Researcher: The binder covers a patch of strands and neighbouring loops on a PilZ domain-containing protein from Bacillaceae. It is a nanobody, numbered sequentially rather than by an antibody scheme.

Target: MGDRRYKRNEAFRYDFGKPLNCEYRQIKVVHDNIEIKSAPNAGEILNISPNGLQLSSEKGNRNLKNGEKVEFTFTLATEPFVMIGEVVWEKNEFHSTLYGVKFLTLGMEKAIVDDLKKFAKNQLKK

Starting binder: QVQLVESGGGLVQPGRSLRLSCAASGYTISDYYVAWYRQAPGKQRELVASILSSGYAVYADSVKGRFTISRDNGKNTVYLQMNSLKPEDTAVYYCNVNADDYWGQGTQVTVSS

This is the structural model for those sequences.
């Protein structure tokens, strides 16, 4: 390895041309670590990496807050993923609110990368 | 003024169907997120079904498989088709378009046991 003053440590990030539909649910901890999930909300994933995603939520949908724990359900190429994430930023836009989410679910990085590769190949065949 | 008109409620026997309508005037409803809520006496209002401007729809667990939300852009209307109705579905149903700005007045659905 060469010079260590600059390291390119970029996670693979896939930008969806057509946003990926997902369901998301707010998670709230109540009595003695029991978790309650909200009703499912419809959302759109704009991009994803092994470490997180960017969610777009149309105005009128359930608002999320920084630090909030959220369950995401989405399908890339094969099986559905169920990922827990934490909201790390939000940005209001005219018709939607954008959220940056870091994944809290561990050990799924390779599965996401592998399925994104399959998804990307399927898009090229069309 | 901008107005939402809910219709299609009524008194029905369990197992029957109803279709609720949410018709808008003063704006184009197809450009917006639309949701149906319901509120039974003494209970909090709960989300029943919602539909993105893209047409992607999501349902509360209690109604999934029985209710369908849909759009008819030609009529500027969103529908809630309610099949296999149960007494637990008795409530006033409200549509909401972009929750900050537009609410309907509600339509009563009563499912007699």
């Amino acid at each position: 390895m060469g010079d260590r003053r600059y390291k390119r440590n970029e996670a693979f990030r896939y930008d969806f041309g057509k946003p990926l539909n997902c369901e998301y649910r707010q998670i709230k901890v109540v009595h003695d670590n029991i978790e309650i999930k909200s009703a499912p909300n419809a959302g759109e994933i704009l991009n994803i990496s092994p470490n997180g995603l960017q969610l777009s939520s149309e105005k009128g949908n359930r608002n999320l807050k920084n630090g909030e724990k959220v369950e995401f359900t989405f399908t890339l190429a094969t099986e559905p993923f169920v990922m827990i994430g934490e909201v790390v930023w939000e940005k209001n836009e005219f018709h939607s609110t954008l959220y940056g989410v870091k994944f809290l679910t561990l050990g799924m990085e390779k599965a996401i990368v592998d399925d994104l590769k399959k998804f990307a190949k399927n898009q090229l065949k069309k | 003024q901008v107005q939402l008109v809910e219709s299609g409620g009524g008194l029905v026997q369990p197992g029957r169907s109803l279709r609720l309508s949410c018709a808008a005037s003063g704006y184009t409803i197809s450009d917006y997120y639309v949701a149906w809520y319901r509120q039974a006496p003494g209970k909090q209002r709960e989300l029943v079904a919602s539909i993105l401007s893209s047409g992607y729809a999501v349902y509360a667990d209690s109604v999934k498989g029985r209710f369908t939300i849909s759009r008819d852009n030609g009529k500027n209307t969103v529908y809630l088709q309610m099949n296999s109705l149960k007494p637990e579905d008795t409530a006033v149903y409200y549509c909401n378009v972009n929750a900050d700005d537009y609410w309907g007045q509600g339509t009563q659905v009563t499912v007699s046991s």

Modeller: All structures and outcomes here are computed predictions, not measurements. In the binder's CDR2, L52 lies against target A42, E44 and E58, Y56 against N21, C22 and A42, and V58 against E23 and P40 through A42. Binder S53 hydrogen-bonds to target E58, Y33 in CDR1 covers target G60 and N61, and framework D61 forms a salt bridge with target R25.

Researcher: With that as the baseline, what does L52H+V58Y do?

Modeller: It ranks far worse, with no reliable placement on the target. Both original side chains meet target A42, where larger, more polar rings may fit poorly, though either mutation could be responsible.

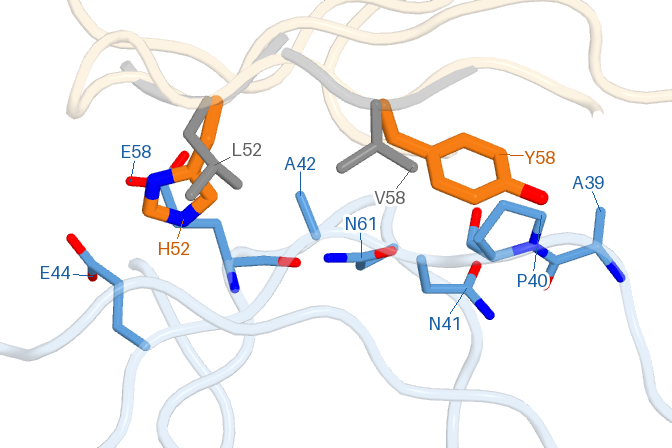
L52H+V58Y overlaid on the baseline pose near target N41, A42 and E44, with old side chains gray, new ones orange and target residues blue. Dashes in these pictures mark polar contacts in a single prediction; some don't hold up in repeat predictions, and the text doesn't count them.

Researcher: And S54E, also in CDR2?

Modeller: The predicted effect is strongly negative. Serine only grazes target E44 and E58, so glutamate probably brings a repelling charge beside two acids. The new binding position is too uncertain to confirm this.

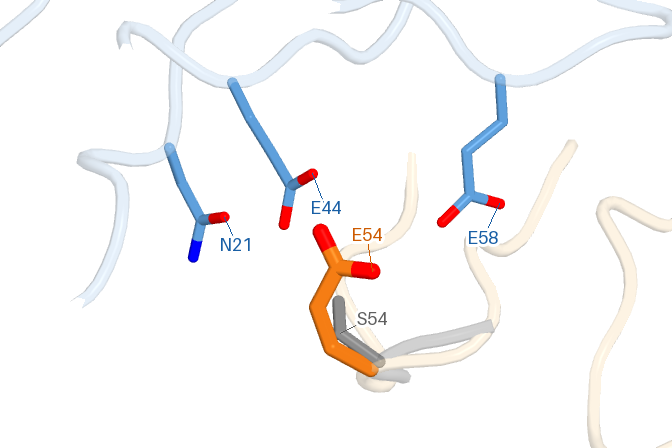
S54E overlaid near target N21, E44 and E58.

Researcher: How does L52I+N98D fare?

Modeller: It scores below the baseline. Isoleucine retains leucine's contacts with target A42, E44 and E58, while CDR3 position 98 goes from brushing target K59 and G60 to brushing only G60. Those contacts don't explain the drop.

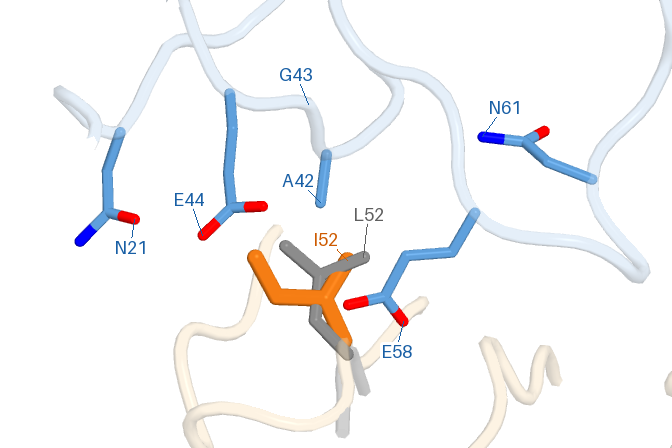
L52I beside target A42, E44 and E58.

Researcher: What about N98D alone?

Modeller: It ranks better and becomes the baseline. Aspartate itself only skims target G60, but binder Y32 now meets target K59, Y33 gains packing and a hydrogen bond with target N41, and binder K64 no longer sits near the like-charged target R25. A negative charge may suit this target loop, which carries K59 and R62. The previous design shares these changes, so its loss points to L52I, perhaps because isoleucine branches closer to the backbone.

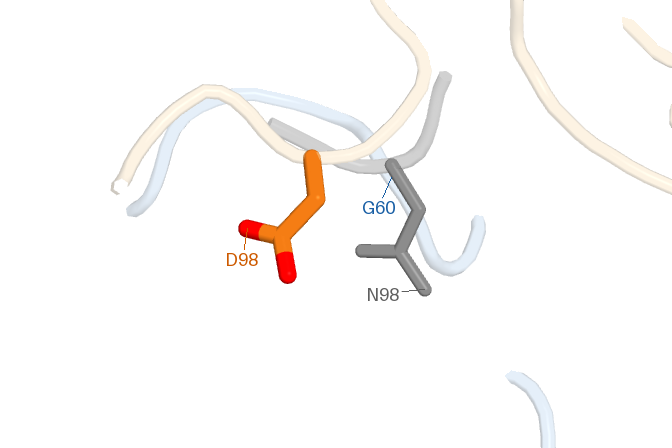
N98D near target G60, with the old binder laid onto the new pose.

Researcher: What happens with L52A?

Modeller: The modelled interface deteriorates sharply, leaving no dependable pose. Alanine is probably too short to span target A42, E44 and E58 as leucine does.

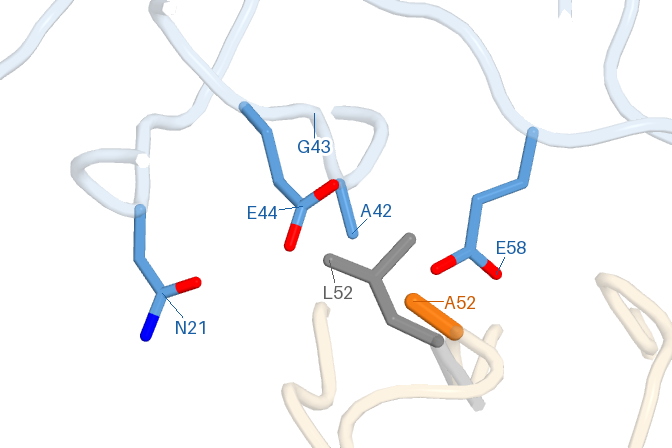
L52A superimposed beside target A42, E44 and E58.

Researcher: And Y56L+Y59I in CDR2?

Modeller: That scores far below the baseline and cannot be placed confidently. Binder Y56 covers target N21, C22 and A42, whereas Y59 hardly reaches target P40. Losing the ring at 56 is the likelier cause, but the pair doesn't isolate it.

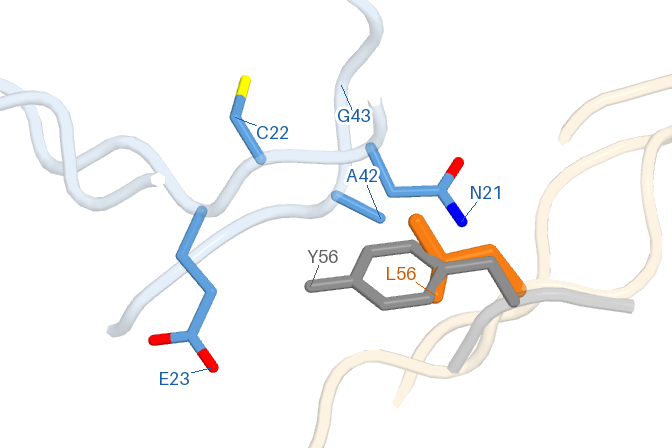
Y56L overlaid near target N21, C22 and A42.

Researcher: Where does Y32E+L52G rank?

Modeller: Far worse, with no clear binding arrangement. It removes the CDR1 ring resting on target K59 and the whole side chain at binder 52. Glutamate could in principle pair with that lysine, but any benefit is hidden here.

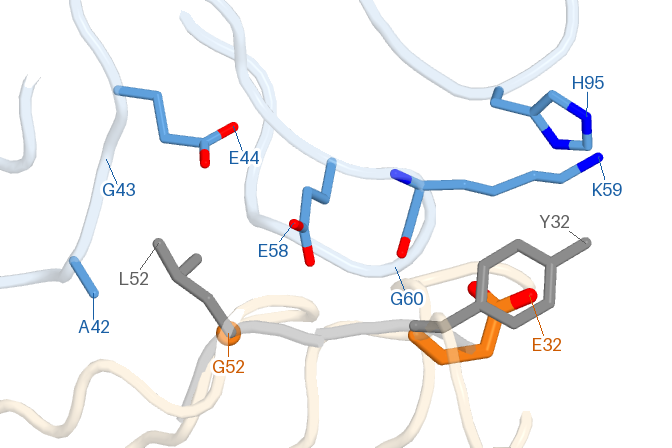
Y32E+L52G overlaid near target A42, E44, E58 and K59.

Researcher: What about Y32S+L52K at the same positions?

Modeller: It is predicted to weaken binding greatly. Lysine might seem a match for target E44 and E58, yet no credible pose emerges. Leucine's nonpolar packing may matter more than charge pairing, although the binder's ring against target K59 is lost too.

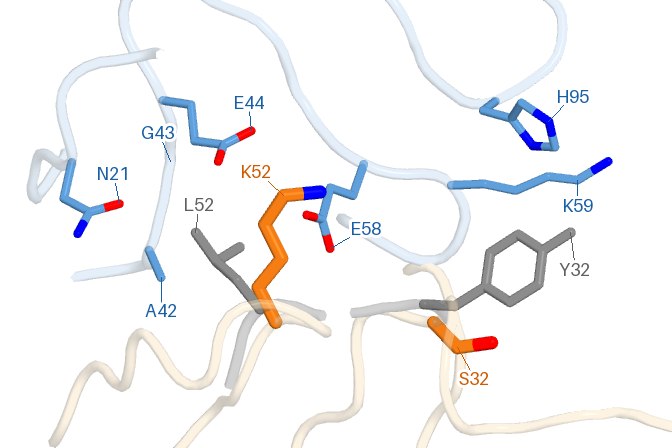
Y32S+L52K superimposed beside target E44, E58 and K59.

Researcher: What does Y33E do in CDR1?

Modeller: The predicted effect is strongly negative, and the placement becomes uncertain. Tyrosine hydrogen-bonds to target N41 and lies across N41, G60 and N61, while its backbone bonds to target E58. Glutamate lacks that broad ring and may also be repelled by E58.

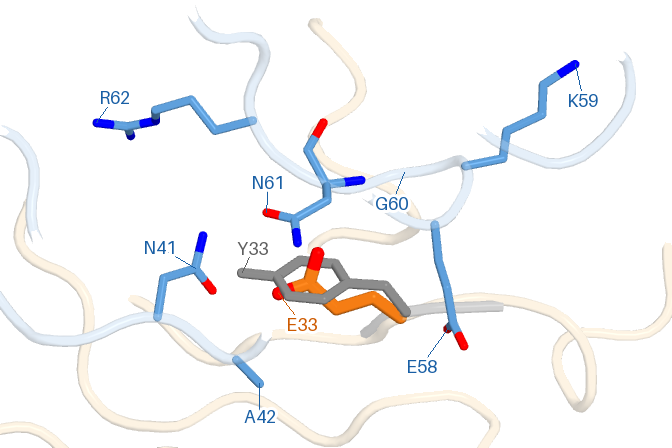
Y33E overlaid near target N41, E58, G60 and N61.

Researcher: How about V97P+A99T in CDR3?

Modeller: The modelled interface improves, and both mutations join the baseline. Valine and alanine only brush target G60; now P97 rests on it and T99 reaches target R62. Binder L52 also picks up target G43. Proline may hold CDR3 in a useful shape, but neither mutation can be credited alone.

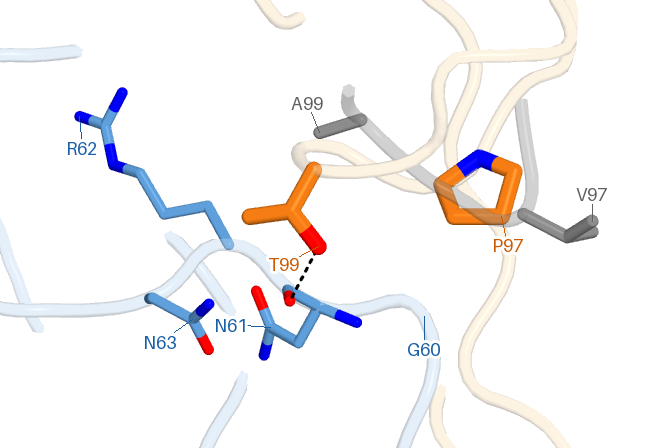
V97P+A99T beside target G60, N61 and R62.

Researcher: And Y33I?

Modeller: It ranks far worse, without a trustworthy pose. In this baseline Y33 also makes a backbone hydrogen bond with target K59. Isoleucine is hydrophobic but, like glutamate, lacks the ring and hydroxyl, which suggests that the fit to target N41, G60 and N61 depends on tyrosine's shape and bonding.

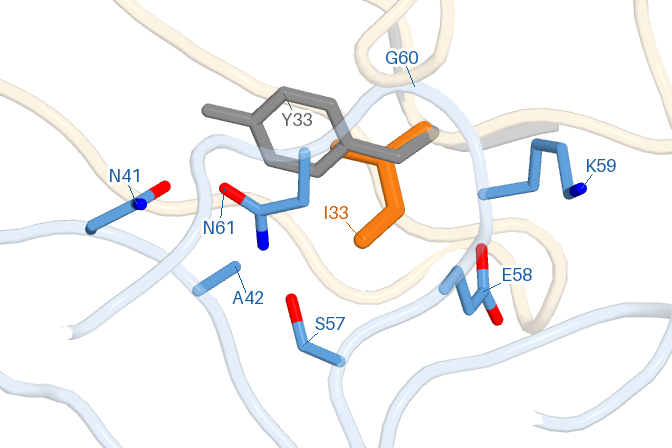
Y33I overlaid near target N41, K59, G60 and N61.

Researcher: What comes of Y32S+D98E?

Modeller: It scores above the baseline and replaces it. Serine gives up tyrosine's packing on target K59, keeping only light contact with E58 and K59. Binder D98 has by now a backbone hydrogen bond with target G60 and contact with R62; E98 instead lies against N61 and R62, and binder T99 gains target G60. Glutamate's extra reach may help, though the two effects aren't separated. The ring at 32 appears dispensable here.

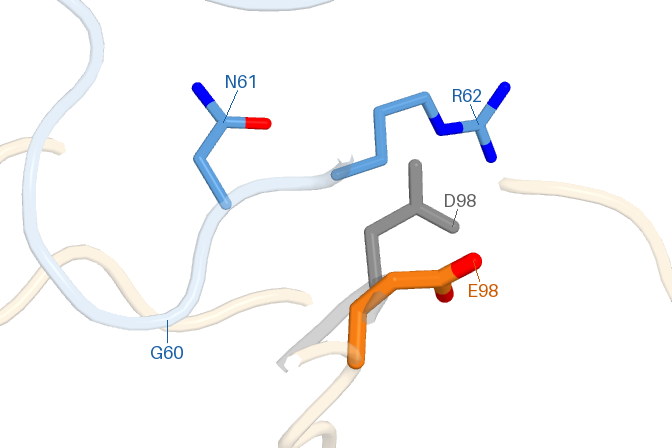
D98E beside target G60, N61 and R62.

Researcher: How does L52M+Y59W compare?

Modeller: The modelled interface deteriorates badly, and no convincing pose remains. Flexible methionine may not reproduce leucine's fit over target A42, G43, E44 and E58, or tryptophan may be too bulky where binder Y59 grazes target P40.

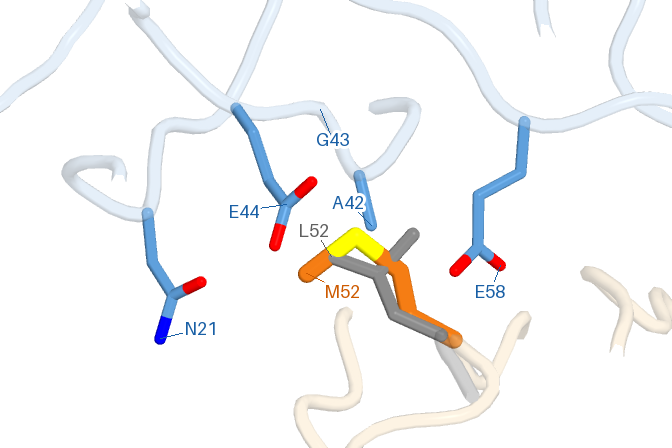
L52M beside target A42, G43, E44 and E58.

Researcher: And S50Y+Y56T?

Modeller: It scores far below the baseline, with its position unresolved. The small S50 in CDR2 hydrogen-bonds to target N41 and the backbone of A42, where tyrosine probably crowds the interface. Threonine meanwhile removes the ring covering target N21, C22 and A42. Either could be enough.

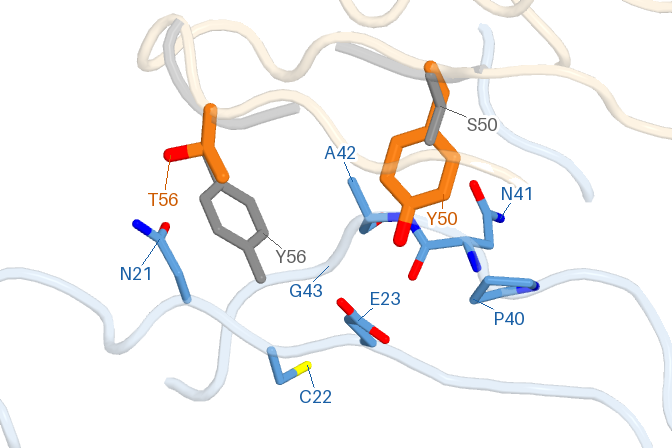
S50Y+Y56T overlaid near target N21, C22, N41 and A42.

Researcher: What is the effect of Y56G+E98N?

Modeller: It is predicted to weaken binding greatly, and gives no reliable arrangement. Glycine strips away the packing on target N21, C22 and A42, while asparagine shortens and neutralises the side chain beside target N61 and R62. Their shares of the loss are unknown.

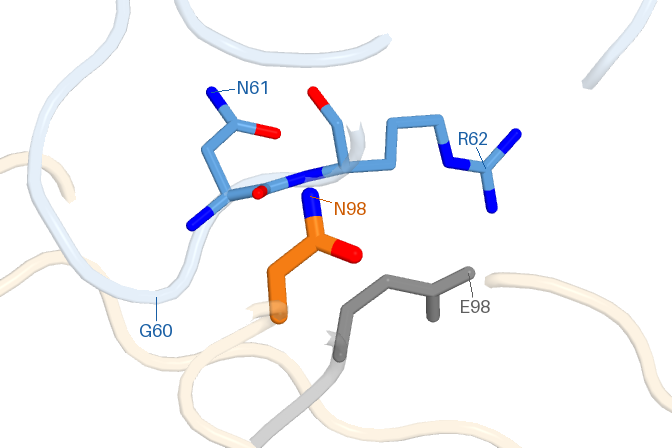
E98N superimposed beside target G60, N61 and R62.

Researcher: What about Y56Q by itself?

Modeller: It ranks far worse and cannot be positioned with confidence. This isolates binder 56: glutamine can form hydrogen bonds, but apparently cannot replace a flat aromatic face against target N21, C22 and A42. That fits the designs carrying leucine, threonine or glycine there.

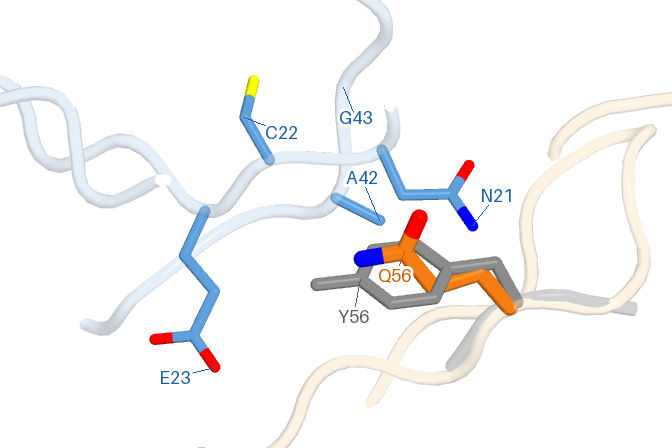
Y56Q overlaid near target N21, C22 and A42.

Researcher: And N96I+T99M in CDR3?

Modeller: The predicted effect is strongly negative, with no settled pose. Binder N96 has no consistent target contact and T99 rests on target G60, so the contacts explain little. Isoleucine might disturb the loop's shape, or methionine might be too long.

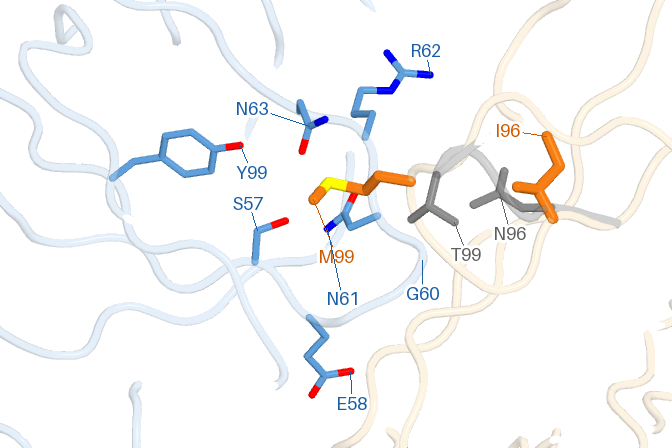
N96I+T99M overlaid near target G60, N61 and R62.

Researcher: Which design is best overall?

Modeller: The one carrying Y32S+V97P+N98E+A99T, with position 98 reached by way of aspartate. It ranks far better than the start, and its interface is predicted with confidence.

Final binder: QVQLVESGGGLVQPGRSLRLSCAASGYTISDSYVAWYRQAPGKQRELVASILSSGYAVYADSVKGRFTISRDNGKNTVYLQMNSLKPEDTAVYYCNPETDDYWGQGTQVTVSS

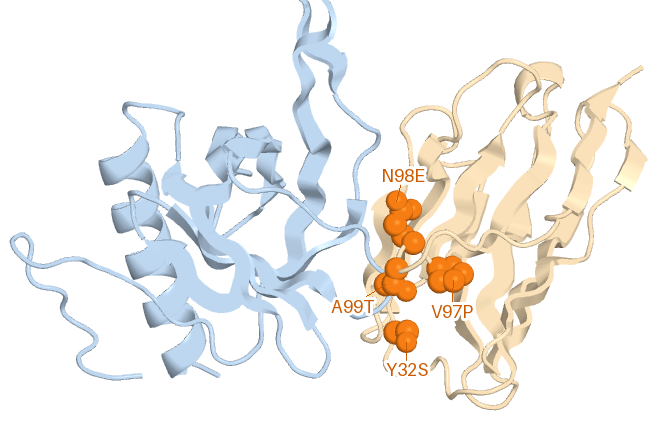
The final complex, with the target pale blue, the binder pale orange and side chains that differ from the start as orange spheres.

Researcher: So what does this target want from a binder?

Modeller: The predictions favor tyrosine at binder 33 against target N41, G60 and N61, leucine at 52 across target A42 through E44 and E58, and tyrosine at 56 over target N21, C22 and A42. Around them, the best design keeps binder S50 and S53 for hydrogen bonds, V58 for nonpolar packing, and D61 opposite target R25.

Every predicted gain involves CDR3, facing target G60 through R62. The favored combination is proline at 97, an acid at 98 and threonine at 99, alongside serine at 32 in CDR1. The predictions argue against an acid at binder 54, against removing the rings at 33 or 56, and against replacing L52, even with something as similar as isoleucine.